The target is a DUF5412 family protein from Bacillus.

Target sequence: MFSLQGVPKGELIQTVKSPDGKYLIKTYFHNAGSLSADAVRGELVNLNTDSAENIYWNYPDADPYIEWVNKDSVRIGDQTLDISKKETYDWRDDDNHIKEMPKQFIK

Starting antibody Fv, with heavy chain (HC) and light chain (LC) each numbered sequentially: VH: QVQLVQSGAEVKKPGSSVKVSCKASGYTYKRAATHWVRQAPGQGLEWIGYIRIYNGAAEYNQNFKDKATITADESTNTAYMELSSLRSEDTAFYFCARLTLYGAYWGQGTTVTVSS VL: DIQLTQSPSSLSASVGDRVTMSCKSSQSVFNSLFELIVLAWYQQKPGKAPKLLIYWASRLQSGVPSRFSGSGSGTDFTLTISSLQPEDIATYYCHQLLGSHTFGGGTKLEIK

All structures and binding effects here are computed predictions, not measurements.

## Mutant 1

HC A32T changes a residue that grazes target S36, while HC Y102E replaces a ring contacting target Y59, W91, H97 and K99. With this pair, predicted binding improves, and both mutations carry forward. HC T32 hydrogen-bonds to the S36 backbone. HC E102 gives up Y59 but adds a backbone hydrogen bond to K99, whose positive charge may suit it.

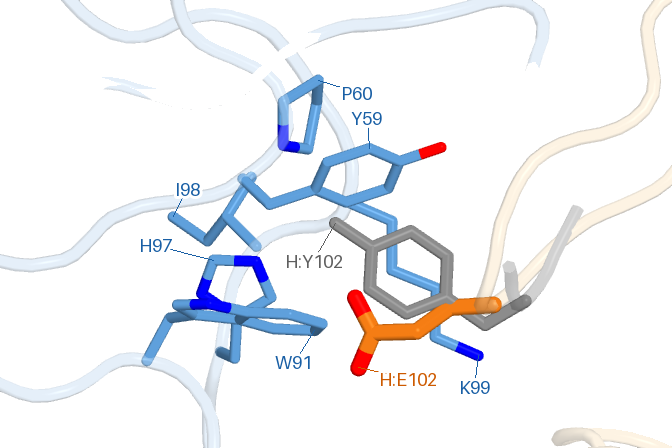
HC Y102E near target Y59, W91, H97 and K99, with the old side chain gray, the new one orange and target residues blue. Dashes in these pictures mark polar contacts in a single prediction; the text follows the consensus of the predictions, so the two can differ.

## Mutant 2

HC L101W enlarges a leucine nestled against target L35, Y59 and W91. The expectation is that it weakens binding greatly. No reliable pose emerges; the indole is probably too large for this hydrophobic site.

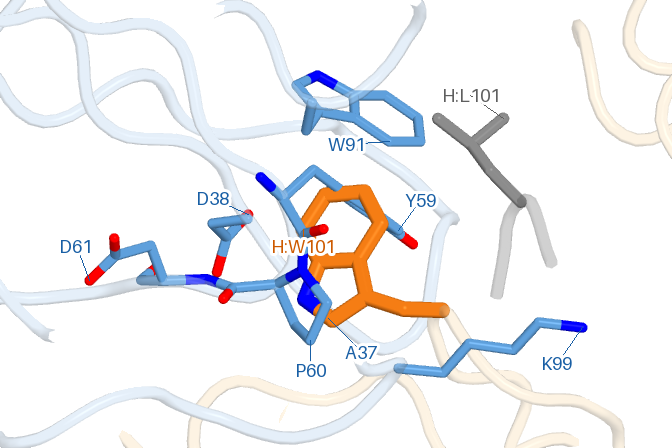
HC L101W, overlaid on the earlier pose, near target Y59, P60 and W91.

## Mutant 3

HC Y29I removes a ring resting on target A37 and M101, and LC L36Y adds one where leucine meets target W91 and R92. All told, this mutant is predicted to bind far more weakly. Its placement is uncertain, and either lost packing or crowding could be responsible.

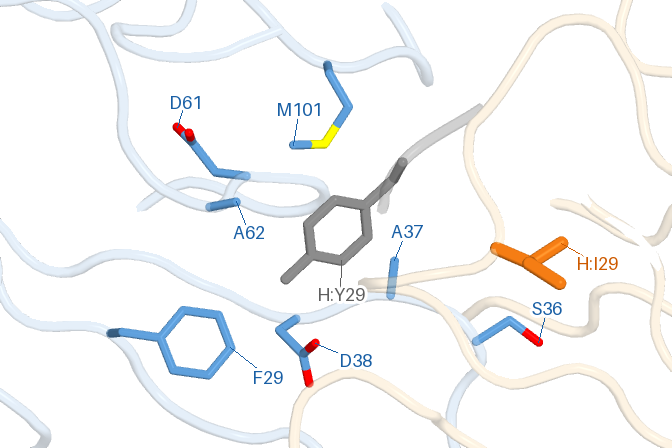
HC Y29I, overlaid on the earlier pose, near target A37, D38 and M101.

## Mutant 4

HC T32P replaces the hydrogen-bond partner of target S36, and HC E102Y reverts the glutamate beside target W91, H97 and K99. When both are introduced, the modelled complex is weaker. Proline, which cannot donate a hydrogen bond, only brushes S36. Tyrosine regains Y59 but loses the H97 bond, so polar losses at either position may matter.

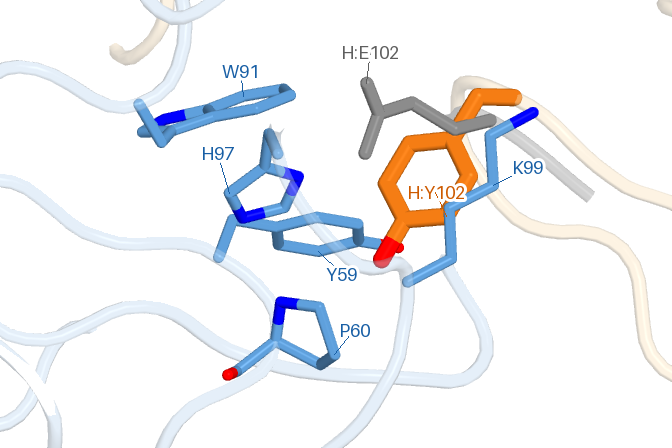
HC E102Y near target Y59, W91, H97 and K99.

## Mutant 5

LC L36I and LC L97F alter leucines lying against target W91 and R92, and target L35, respectively. Our model estimates that they diminish binding. Phenylalanine keeps L35, but isoleucine loses W91, perhaps because it branches closer to the backbone. Hydrogen bonds to target N31, S34 and K99 also disappear.

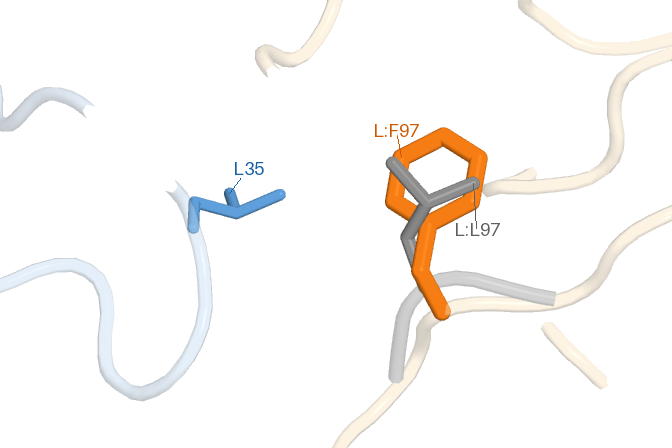
LC L97F beside target L35.

## Mutant 6

HC G103D and LC S100L change residues with no steady target contact. Here, predicted binding improves, and both join the best design so far. HC D103 just reaches target K99, LC L100 still makes no lasting contact, and HC R98 gains a salt bridge to target E100. Better charge pairing may explain the gain, though neither mutation is tested alone.

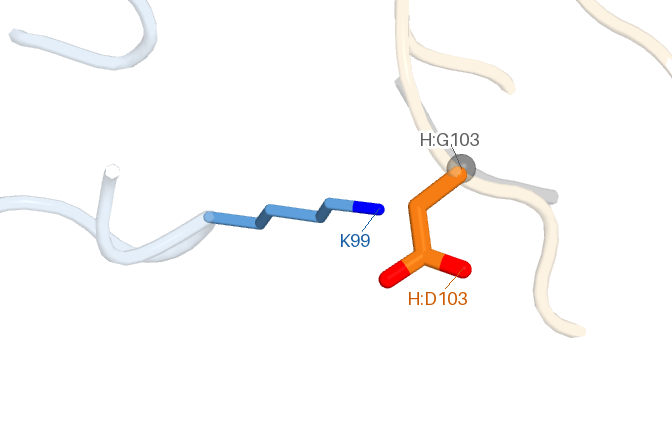
HC G103D beside target K99.

## Mutant 7

HC L99D puts a charge on a residue whose backbone hydrogen-bonds to target S36. The prediction is that it weakens binding severely. Aspartate makes its own bond to S36, but the bonds from HC A33 to S36 and HC H35 to target S34 suffer, and the E100 salt bridge goes. Shielding a carboxylate from water may cost more than its new bond repays.

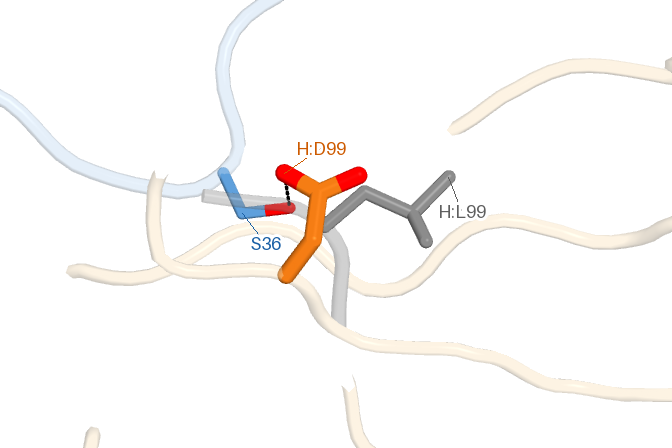
HC L99D beside target S36.

## Mutant 8

LC Y55R changes a framework residue that skims target K99, and LC L100P changes one without steady contact. Overall, the mutant is expected to bind more weakly. Neither new residue engages the target, and some hydrogen bonds to target S34 and S36 vanish. Arginine may repel K99, or proline may distort LC CDR3.

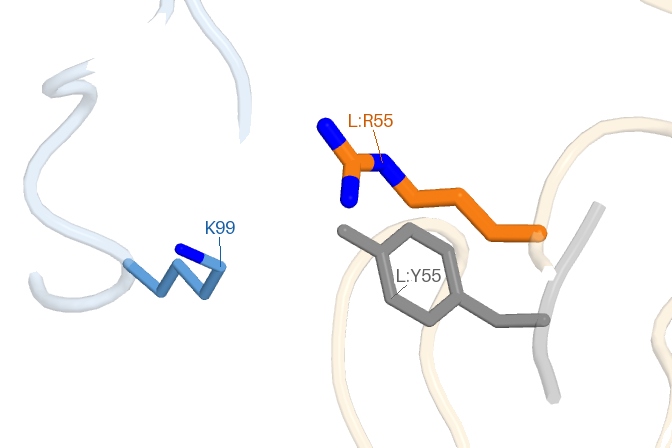
LC Y55R near target K99.

## Mutant 9

LC F34Y adds a hydroxyl to a ring surrounded by target A32, L35, A39, W57, Y59 and W91. LC H101W replaces a histidine hydrogen-bonded to target S34. With both in place, the computed complex is much weaker. Tyrosine loses L35, and tryptophan scarcely reaches S34. A polar group in a hydrophobic pocket and the loss of histidine's bonds are both plausible costs.

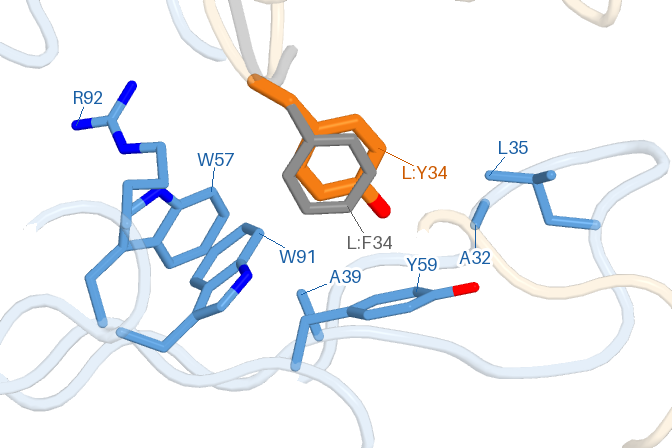
LC F34Y among target A32, L35, A39, W57, Y59 and W91.

## Mutant 10

LC G99S adds a side chain where the backbone hydrogen-bonds to target S34. Our model estimates essentially no change in binding, and glycine stays. Serine loses that bond, but the backbones of LC L97 and LC L98 pick up S34, apparently compensating.

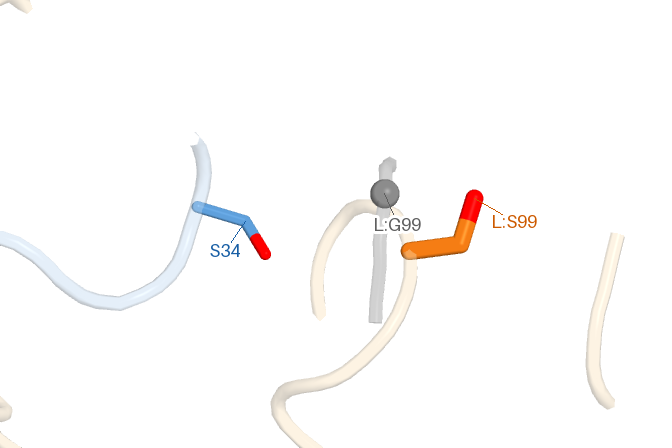
LC G99S beside target S34.

## Mutant 11

HC Y50W enlarges a ring lying on target S34, and HC L101Y replaces the leucine against target L35, Y59 and W91. Predicted binding suffers badly. The model finds no dependable pose. The result fits the poor tolerance of tryptophan at HC 101, although HC Y50W may contribute.

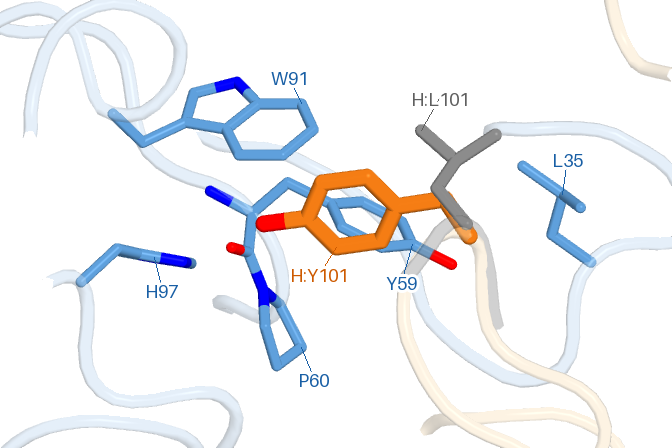
HC L101Y, overlaid on the earlier pose, near target L35, Y59 and W91.

## Mutant 12

HC Y50I removes the ring on target S34, while LC Q61T shortens a residue hydrogen-bonded to target K99. The pair is expected to weaken binding sharply. Isoleucine still meets S34, but threonine seems too short for K99. HC E102 also loses its bond to K99, and the E100 salt bridge breaks, suggesting that this charged edge of the target loosens.

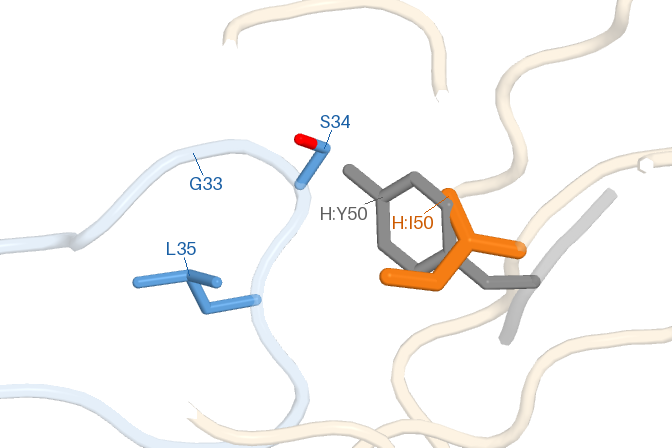
HC Y50I near target G33, S34 and L35.

## Mutant 13

HC A33L enlarges a residue lying backbone to backbone with target S36. LC F34S removes the ring from the pocket around target L35, W57, Y59 and W91. Taken together, they give a mutant predicted to bind far more weakly. No trustworthy pose results; leucine may crowd S36, and serine probably leaves the pocket unfilled.

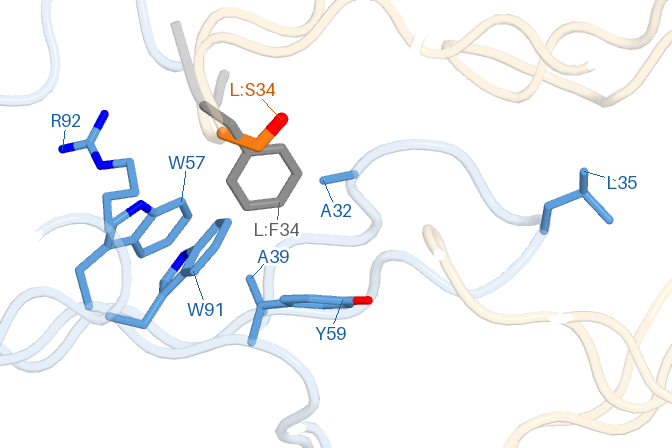
LC F34S among target L35, W57, Y59 and W91.

## Mutant 14

LC Y55F removes a hydroxyl from a ring barely reaching target K99, and LC W56D replaces an indole set against target W91. When these are introduced, the modelled complex is weaker. Phenylalanine now packs against K99, but aspartate makes no steady contact and the E100 salt bridge disappears. Lost aromatic packing is a likely cost.

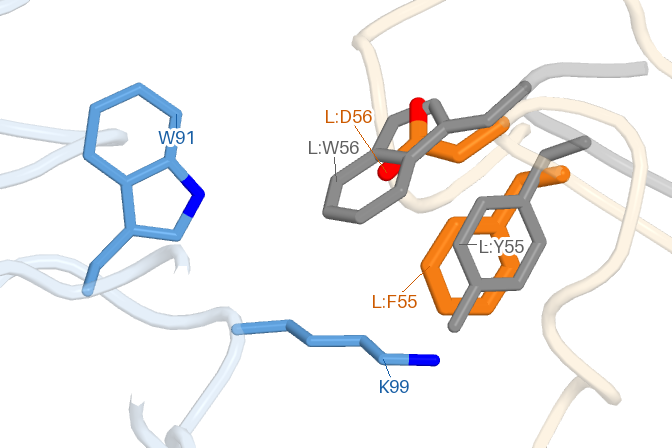
LC Y55F and LC W56D near target W91 and K99.

## Mutant 15

HC T100G strips a side chain that rests on target S36 and Y59. Our model estimates that it diminishes binding. Glycine only grazes them, and HC A33 loses its hold on S36. Threonine probably both fills space and steadies HC CDR3.

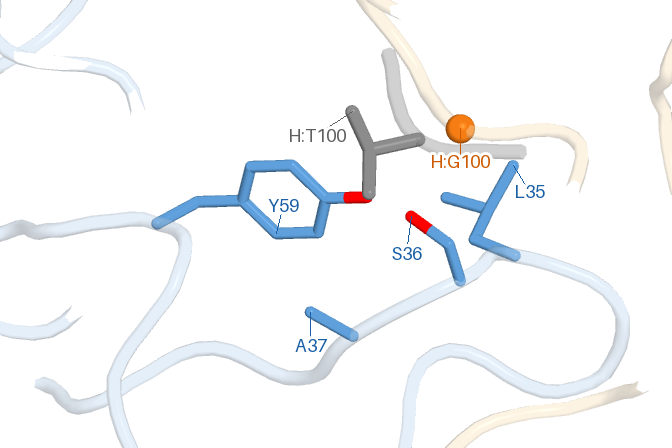
HC T100G near target L35, S36, A37 and Y59.

## Mutant 16

LC V29L lengthens a residue with no steady target contact. With it, predicted binding improves, and the mutation is kept. Leucine also stays clear of the target, but packing appears between LC V38 and target L35, HC T28 and target M101, and HC D103 and target K99. Some hydrogen bonds to target S34 and S36 are lost. The benefit is presumably indirect, perhaps through the shape of LC CDR1.

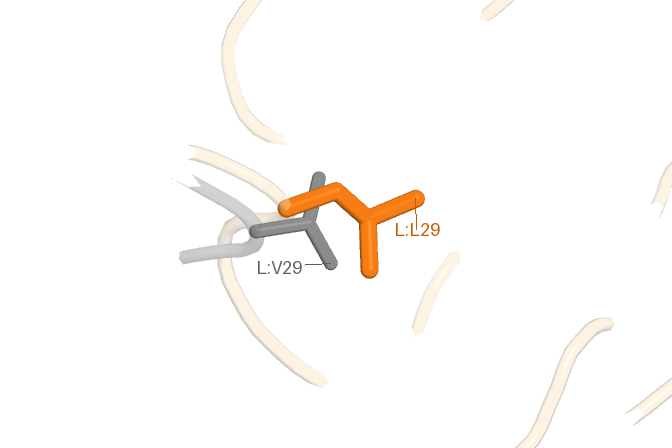
LC V29L, with no target residue close enough to draw.

## Mutant 17

HC Y54N replaces a ring that brushes target F29, N31 and D38, while LC L97T changes a residue whose backbone hydrogen-bonds to target S34. The prediction is that they weaken binding greatly. Asparagine loses touch with the target, threonine packs against target L35, and HC CDR1 packing on target A62 and M101 falls away. The hydrogen bonds lost in mutant 16 return, so the contacts only partly explain the size of the drop.

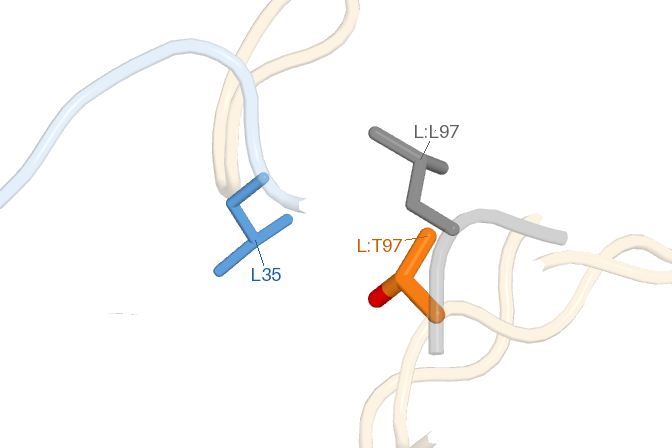
LC L97T beside target L35.

## What the predictions favor

The best design is mutant 16, carrying HC A32T, Y102E and G103D with LC V29L and S100L. It is predicted to bind far better than the start, with moderate confidence in its modelled interface.

Final sequence: VH: QVQLVQSGAEVKKPGSSVKVSCKASGYTYKRTATHWVRQAPGQGLEWIGYIRIYNGAAEYNQNFKDKATITADESTNTAYMELSSLRSEDTAFYFCARLTLEDAYWGQGTTVTVSS VL: DIQLTQSPSSLSASVGDRVTMSCKSSQSLFNSLFELIVLAWYQQKPGKAPKLLIYWASRLQSGVPSRFSGSGSGTDFTLTISSLQPEDIATYYCHQLLGLHTFGGGTKLEIK

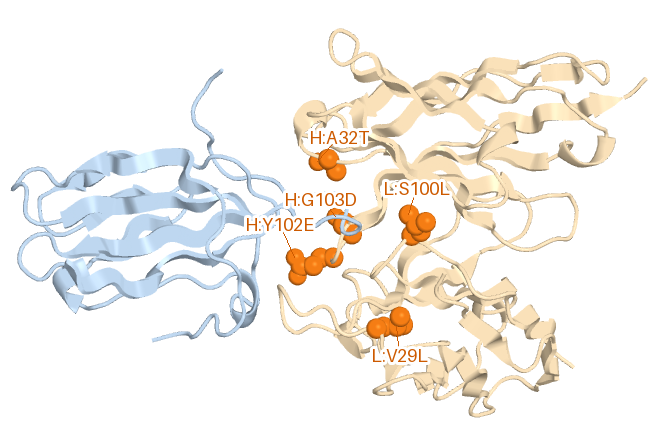
The final complex, with the target pale blue, the binder pale orange and side chains that differ from the start as orange spheres.

The predictions favor closely fitted hydrophobic side chains around target L35, W57, Y59 and W91: phenylalanine at LC 34, leucine at HC 101 and LC 36, and tryptophan at LC 56. Aromatic replacements at HC 101 are best avoided. Support for the LC choices comes only from paired mutations.

Around target S34 and S36, they favor keeping HC A33, HC Y50 and LC H101, with threonine at HC 32 and HC 100. Avoid aspartate at HC 99 and glycine at HC 100. Individual hydrogen bonds here come and go without tracking predicted binding, so an extra one is no assurance of improvement.

Near target H97, K99 and E100, the favored arrangement is acidic residues at HC 102 and HC 103, glutamine at LC 61, and HC R98 paired with E100, although HC D103 sits close to that like charge. HC R52 supplies another salt bridge, to target D38, but is never varied. Finally, the predictions favor leucine over valine at LC 29, where a gain comes without any direct target contact.